Q: What are the molecules, and how does the starting design sit?

A: The target is pyrimidine/purine nucleoside phosphorylase: MSQFENVTIIKKANVYYDGKVTSRSILFQDGSKKTLGILMPGQYDFGTDEKEIMEILDGELLVKLPGQEVWSEIKGGQSFEVPAKSRFQMDVKKISDYCCSYIQNS

The binder is an antibody Fv: VH: QVQLKQSGPGLVQPSQSLSITCTVSGFLETGYYVHWVRQSPGKGLEWLGLIDHDGDPYYSPAFISRLSISEDNSKSQVFFKMNSLQADDTAIYFCARNPGGRHSMYFLYWGQGTSVTVSS VL: DIVMTQSQKFMSTTVGDRVSITCKASQNIDYFLAWYQQKPGQSPKLLIYSASFRYTGVPDRFTGSGSGTDFTLTISNMQSEDLADYFCQQDVTEGYSTFGGGTKLEIK

Predicted starting complex, target first:
């Protein structure tokens, strides 16, 4: 999982929070989508349409998932899931490198 | 750096239409909506409607019968039109923009406002 | 509709004071609340989102707190430039939002 092969990369970046959160969209031949991006230190609120798997390749953040009252610590090499059609918060402590996978109904 | 600039008339006669153009400049964030909000002494801030990143408009039920929102993405412009203005439509009309992402509806950027007076 | 209530329309204060502005929602809105500052002749400016997150460039003296139905914007060490109107906004439901009636800070 260190690289993607035979993918389409959308050249225009996704940009949120005045550039503090960025990514690029990667489209796979099977129709699936991922994003590769950077989270700068800061506090963010995001919503989901599809279920998301957030893989933190390097960095450190706290995440508050739907239905939880407490924050979970996530470091490089760890991941977390966010349900479809929900909202979650991140408190990013260090610049974090991430891959987000968008999971459709199986 | 992101700016929303509004143009349109300031004085409107009763039963006429109001048209305002909101031009977005600066680095465009992804997946944002453009919203319309007005502010009047009697009712304060009122949300009127939005246009999403796909160009689909959504309207407040109170205004849906006389409100039209559209866009021209090639010019980074959003168009607001409201028909059949009455005296209590006198307000400052703003365009505003969410932070990006589909579900966060608070507004990072606001236009300068268009002061609209409906003479009765 | 979710009604947002700011019970105090006016508050008198002095420079250096601690000021607390309240906002109450008619139903549970979790943390989906924003605070705005507006000065005469200007557009609103975002101060706080998600109830307690301070927007970029907003001074540390502005603090948002609360969840559920009861929310507070606190200004510590009040400055003359903080004299303005303050509005809360709920953003629970996609595509529709409502605002509080506002609280105006005035010099005593």
């Amino acid at each position: 999982m260190s690289q993607f092969e035979n993918v389409t990369i959308i050249k225009k970046a996704n940009v949120y929070y005045d550039g503090k959160v960025t990514s690029r969209s990667i489209l796979f031949q099977d129709g699936s989508k991922k994003t590769l991006g950077i989270l700068m230190p800061g506090q963010y609120d995001f919503g989901t349409d599809e279920k998301e798997i957030m893989e933190i390749l390097d960095g450190e953040l706290l995440v508050k998932l739907p239905g939880q009252e407490v924050w979970s610590e996530i470091k490089g090499g760890q991941s977390f899931e966010v349900p479809a059609k929900s909202r979650f918060q991140m408190d990013v402590k260090k610049i974090s490198d991430y891959c987000c996978s968008y999971i459709q109904n199986s | 750096q992101v700016q929303l600039k509004q143009s349109g008339p300031g004085l409107v006669q009763p039963s006429q239409s109001l048209s305002i153009t909101c031009t977005v400049s600066g680095f465009l964030e992804t997946g944002y909506y453009v919203h319309w909000v007005r502010q009047s002494p009697g009712k304060g801030l009122e949300w009127l409607g939005l246009i999403d990143h796909d160009g689909d408009p959504y309207y407040s039920p109170a205004f849906i019968s006389r409100l039209s929102i559209s866009e021209d993405n090639s010019k980074s412009q959003v168009f607001f039109k409201m028909n059949s203005l009455q005296a209590d439509d006198t307000a400052i009309y703003f365009c505003a923009r969410n932070p990006g992402g589909r579900h966060s509806m608070y507004f990072l950027y606001w236009g300068q406002g268009t002061s609209v007076t409906v003479s009765s | 509709d979710i009604v947002m209530t700011q019970s105090q329309k006016f508050m008198s204060t002095t420079v250096g004071d601690r000021v607390s502005i309240t906002c109450k929602a008619s139903q549970n809105i979790d943390y989906f609340l924003a605070w705005y500052q507006q000065k005469p002749g200007q557009s609103p400016k975002l101060l706080i989102y998600s109830a307690s997150f301070r927007y970029t460039g907003v001074p540390d003296r502005f603090t948002g707190s609360g969840s559920g139905t009861d929310f507070t914007l606190t200004i510590s060490n009040m400055q003359s430039e903080d004299l303005a109107d303050y509005f809360c906004q709920q953003d629970v439901t996609e595509g529709y939002s409502t605002f509080g009636g506002g609280t105006k800070l005035e010099i005593k």

All structures and binding effects here are computed, and only experiments could confirm them. Numbering is sequential along each chain. H: and L: mark the antibody's heavy and light chains; unprefixed residues are the target's.

CDR-H1 lies against Val15 and Tyr16, while CDR-H3 reaches Tyr17, Asp18 and the stretch from Asp45 to Asp49. The light chain meets Gln43, Trp71, Arg87 and Gln89.

Q: In CDR-L2, L:Ser50 hydrogen-bonds to Asp45. Is the L:p.Ser50Gln variant predicted to bind worse than the start?

A: No, they're comparable. Glutamine rests against Asp45 and hydrogen-bonds to Gln89 instead, apparently an even trade. Serine stays.

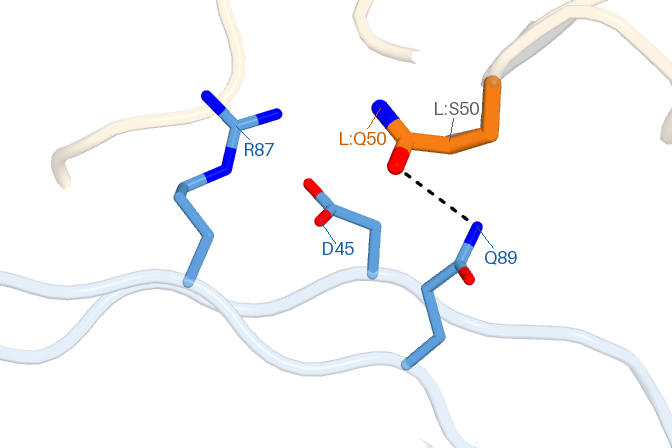
L:p.Ser50Gln near Asp45, Arg87 and Gln89, with the old side chain gray, the new one orange and target residues blue. In every panel, a dashed line is a polar contact in that particular model; the text goes by what most predictions agree on, which may be fewer bonds.

Q: H:Arg102 in CDR-H3 forms a salt bridge with Asp49. What happens with H:p.Arg102Asn?

A: Predicted binding stays put. Asparagine finds no lasting partner, so that bridge seems to add little. The edit is not kept.

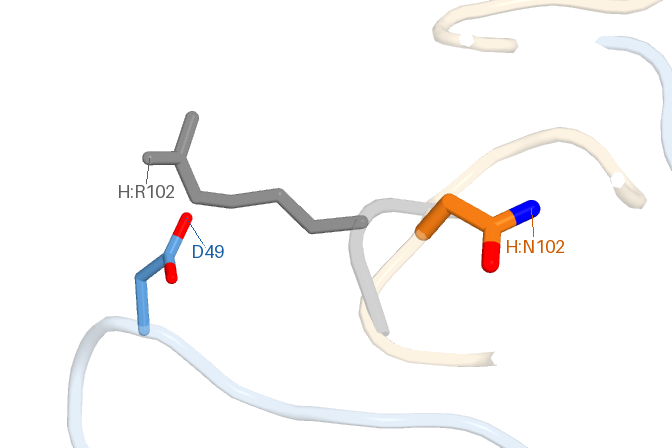
H:p.Arg102Asn with Asp49.

Q: Its neighbor H:Gly101 only grazes Tyr16. True or false: H:p.Gly101Asn would favor binding.

A: False; predicted binding is about the same. Asparagine hydrogen-bonds to the Asp45 backbone and touches Phe46, but CDR-H1 loses contacts with Val15 and Tyr16, perhaps canceling the gain. Glycine stays.

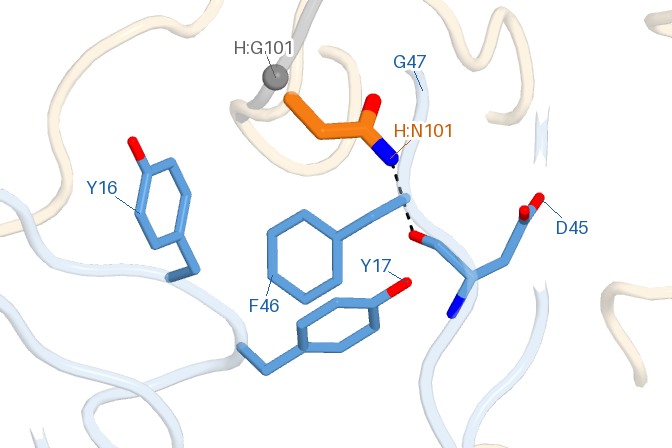
H:p.Gly101Asn with Tyr16, Asp45 and Phe46.

Q: In the same loop, H:Pro99 brushes Tyr16 and Tyr17, and H:Gly100 brushes Tyr16. Is H:p.Pro99Ile with H:p.Gly100Asn an upgrade or a downgrade?

A: A predicted upgrade, and both edits carry forward. Isoleucine lies against Tyr17 and asparagine against Tyr16, while H:Arg102 gains a salt bridge with Glu52. Fuller coverage of the aromatic rings may help, though neither edit can be credited alone.

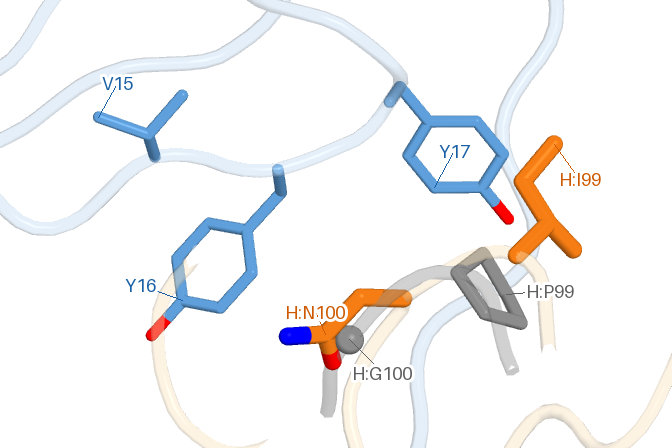
H:p.Pro99Ile and H:p.Gly100Asn with Val15, Tyr16 and Tyr17.

Q: H:Tyr106, also in CDR-H3, now rests on Asp45 and hydrogen-bonds to it and Arg87. Is the H:p.Tyr106Pro variant worse than the best design so far?

A: Yes, it is predicted to be worse, so tyrosine stays. Proline makes no steady contact, probably because it lacks both the reach and the hydroxyl to link those charged residues.

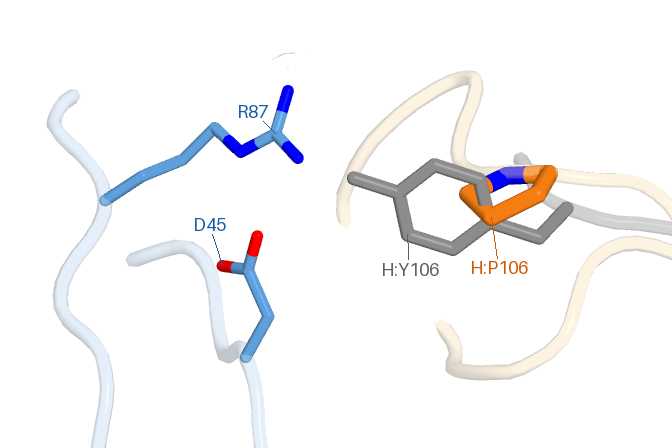
H:p.Tyr106Pro with Asp45 and Arg87.

Q: L:Phe53 in CDR-L2 nestles against Gln43, Tyr44, Trp71 and Gln89. What does L:p.Phe53Leu do?

A: Predicted binding falls sharply, and the edit is dropped. Leucine retains only Gln43, suggesting that hydrophobicity without a broad, flat ring is not enough.

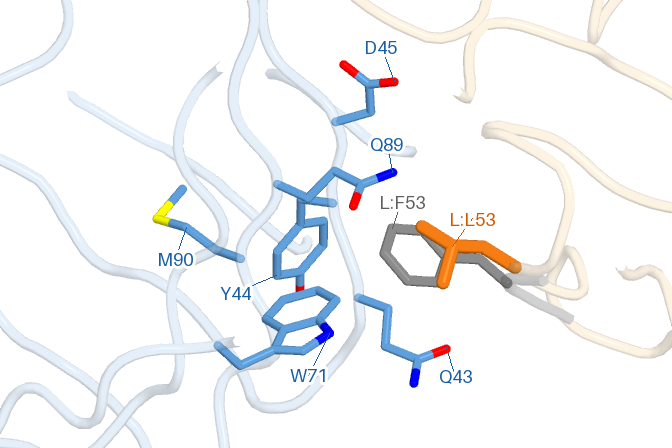
L:p.Phe53Leu with Gln43, Tyr44, Trp71 and Gln89.

Q: True or false: L:p.Phe53His, placing a different ring against that patch, would favor binding.

A: False; it is predicted to disfavor binding strongly. Histidine also holds only Gln43. Its smaller, more polar ring seems unable to span the patch, so phenylalanine remains.

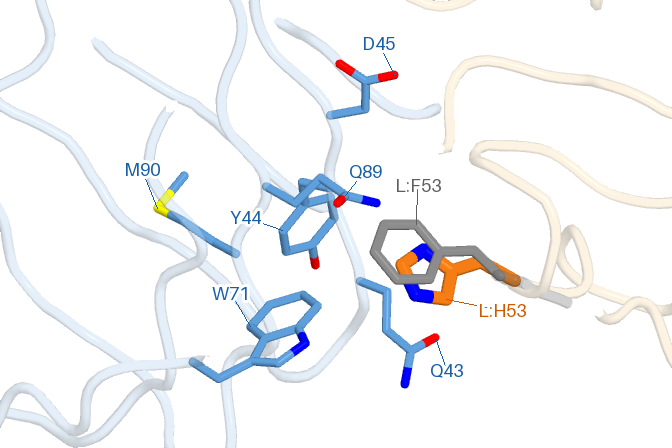
L:p.Phe53His with Gln43, Tyr44, Trp71 and Gln89.

Q: L:Tyr31 in CDR-L1 leans on Gln89. Is L:p.Tyr31Phe an upgrade or a downgrade?

A: An upgrade in the predictions, and it joins the best design so far. The ring now touches Pro66 and Phe88 as well as Gln89. Without a hydroxyl to accommodate, it may settle closer to this partly nonpolar surface.

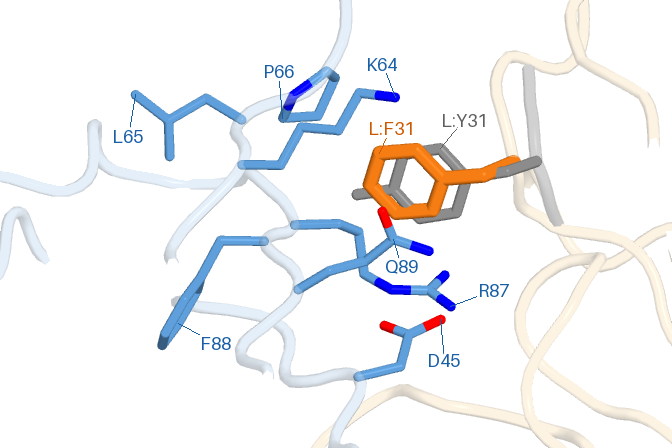
L:p.Tyr31Phe with Pro66, Phe88 and Gln89.

Q: H:Arg102 now touches Tyr16, bridges to Glu52 and hydrogen-bonds to Gly47 and the target's Tyr102. L:Phe53 still covers its Trp71 patch. Is a variant combining H:p.Arg102Thr and L:p.Phe53Val worse?

A: Yes, far worse by prediction, and neither edit is kept. The binder shifts, with threonine just skimming Gly47 and valine skimming Lys20 and Gln43. Losing the ring could be enough, given the other L:Phe53 variants, but the arginine's share is unresolved.

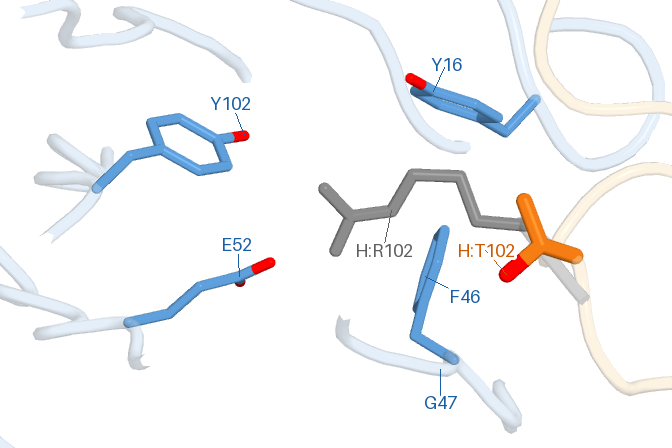
H:p.Arg102Thr with Tyr16, Gly47, Glu52 and the target's Tyr102.

Q: H:Tyr109 in CDR-H3 hydrogen-bonds to Asp18. What happens with H:p.Tyr109Phe?

A: Computed binding hardly moves. Phenylalanine loses the bond and scarcely reaches Asp18, so the hydroxyl looks dispensable. Tyrosine stays nonetheless.

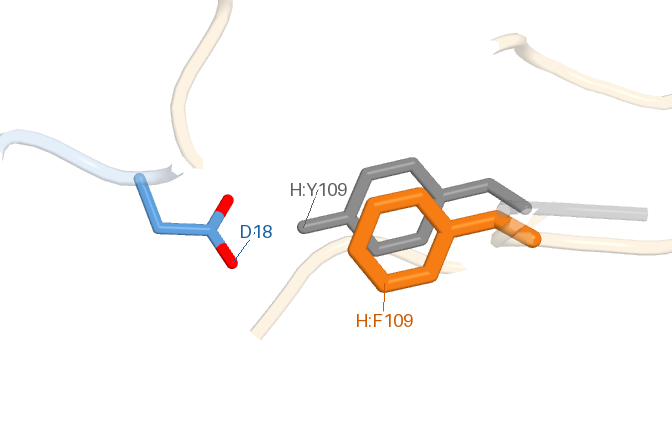
H:p.Tyr109Phe with Asp18.

Q: L:Phe32 in CDR-L1 lies against Arg87. True or false: L:p.Phe32Thr would favor binding.

A: True, in the predictions, and the edit carries forward. Threonine touches Arg87 too, so the contacts don't explain the gain.

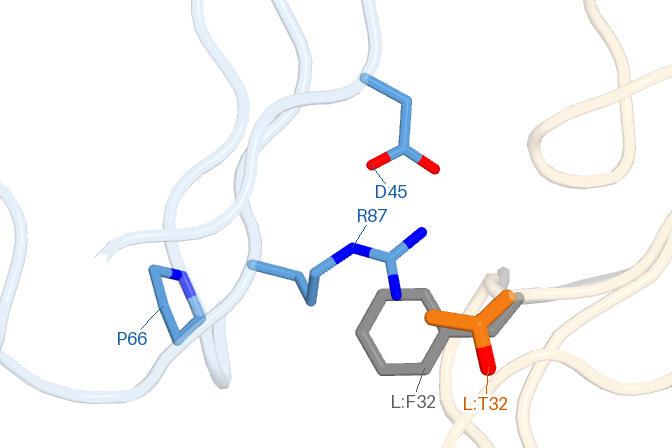
L:p.Phe32Thr with Asp45, Pro66 and Arg87.

Q: H:His103 in CDR-H3 touches Gly47 and hydrogen-bonds to Asp49 and, through its backbone, Arg87. Is H:p.His103Arg an upgrade or a downgrade?

A: Neither; a predicted sideways move. Arginine forms a salt bridge with Asp49 and bonds to the Thr48 backbone, but the Arg87 bond goes and L:Glu94 now sits near the like-charged Asp49. These effects may cancel. Histidine stays.

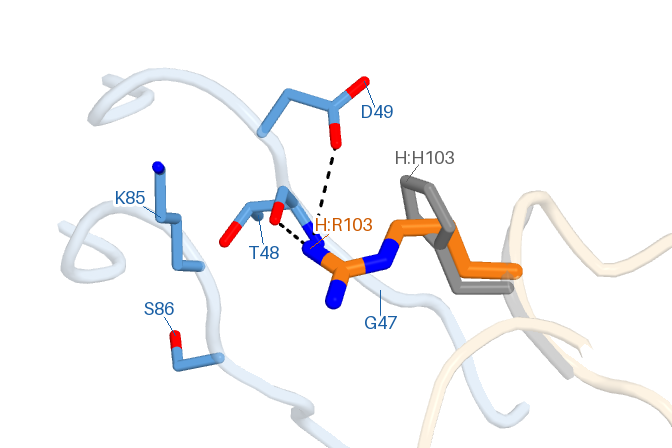
H:p.His103Arg with Gly47, Thr48 and Asp49.

Q: H:Gly101 now shares a backbone hydrogen bond with Gly47. Is the H:p.Gly101Leu variant worse than the best design so far?

A: Yes, its predicted binding is weaker, so glycine stays. Leucine touches Tyr16, but the Gly47 bond disappears. A side chain may disturb this close backbone approach, which was absent when asparagine was tolerated here.

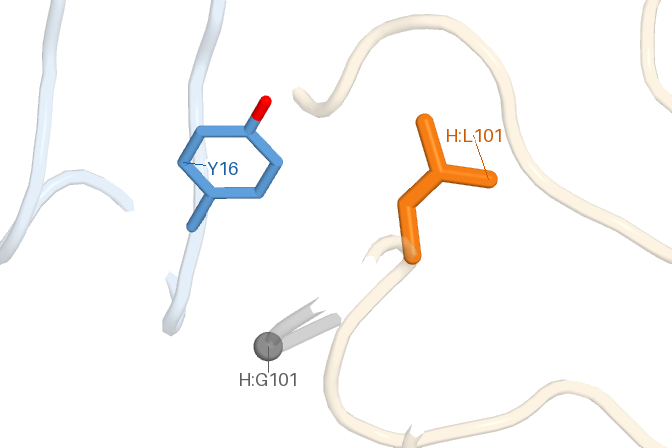
H:p.Gly101Leu with Tyr16, the old binder laid onto the new pose.

Q: At the base of CDR-H3, H:Arg97 forms a salt bridge with Asp18. What does H:p.Arg97Thr do?

A: Predicted binding decreases, and arginine is retained. Threonine has no stable contact with the target, presumably being too short and lacking the charge to complement Asp18.

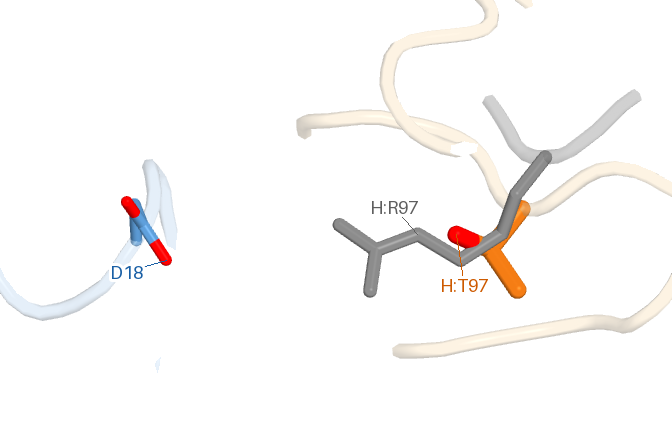
H:p.Arg97Thr with Asp18.

Q: H:Glu29 in CDR-H1 touches Val15 and sits near the like-charged Asp18. True or false: H:p.Glu29Asp would favor binding.

A: False; binding is expected to be about the same. The shorter aspartate keeps Val15 and avoids Asp18, suggesting that the repulsion costs little. The edit is not adopted.

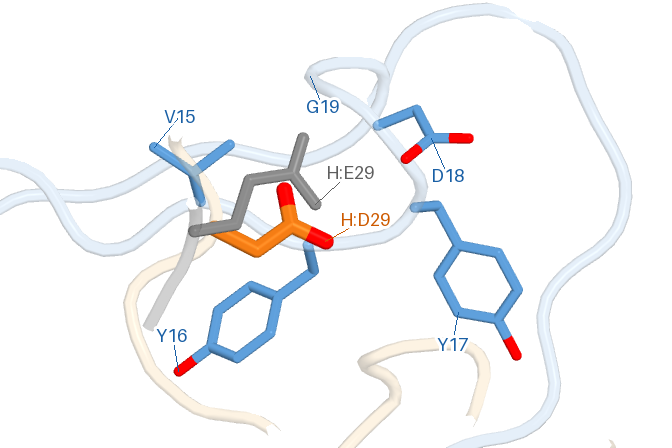
H:p.Glu29Asp with Val15 and Asp18.

Q: L:Phe31 now contacts Asp45, Arg87, Phe88 and Gln89, while L:Thr93 in CDR-L3 has no regular partner. Is L:p.Phe31His with L:p.Thr93Pro an upgrade or a downgrade?

A: A predicted downgrade, so neither is kept. Proline reaches Lys85, Ser86 and Arg87, but histidine holds only Gln89. The lost ring contacts may outweigh the new ones, though the pairing leaves the cause open.

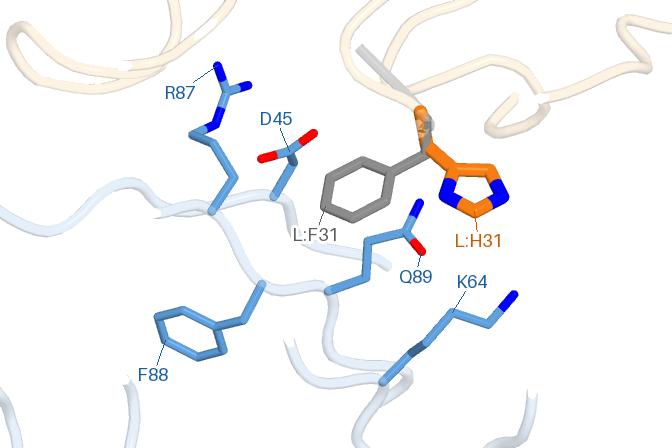
L:p.Phe31His with Asp45, Arg87, Phe88 and Gln89.

Q: Which design is best overall?

A: The one with H:p.Pro99Ile, H:p.Gly100Asn, L:p.Tyr31Phe and L:p.Phe32Thr. It is predicted to bind far better than the start, with a confidently modeled interface.

Its sequence is: VH: QVQLKQSGPGLVQPSQSLSITCTVSGFLETGYYVHWVRQSPGKGLEWLGLIDHDGDPYYSPAFISRLSISEDNSKSQVFFKMNSLQADDTAIYFCARNINGRHSMYFLYWGQGTSVTVSS VL: DIVMTQSQKFMSTTVGDRVSITCKASQNIDFTLAWYQQKPGQSPKLLIYSASFRYTGVPDRFTGSGSGTDFTLTISNMQSEDLADYFCQQDVTEGYSTFGGGTKLEIK

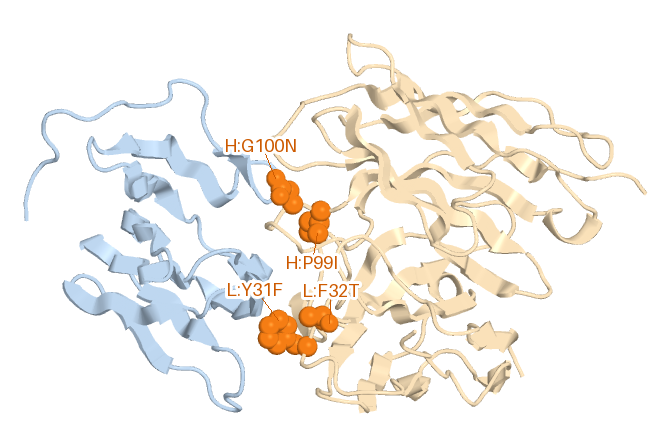
The final complex, target pale blue and binder pale orange, with side chains that differ from the start as orange spheres.

Q: What does this target want from a binder?

A: The predictions favor broad, nonpolar rings on its strands: L:Phe53 against Tyr44 and Trp71, and L:Phe31 against Phe88 and Gln89. Beside Arg87, the smaller L:Thr32 fares better than phenylalanine.

In CDR-H3, they favor H:Ile99 and H:Asn100 together against Tyr17 and Tyr16, a positive H:Arg97 facing Asp18, and H:Tyr106 linking Asp45 and Arg87. H:Gly101 suits the close approach to Gly47.

They disfavor smaller replacements for L:Phe53 most strongly, and also leucine for H:Gly101, proline for H:Tyr106 and threonine for H:Arg97. Adding a salt bridge to Asp49 or easing the repulsion near Asp18 brings no clear predicted gain.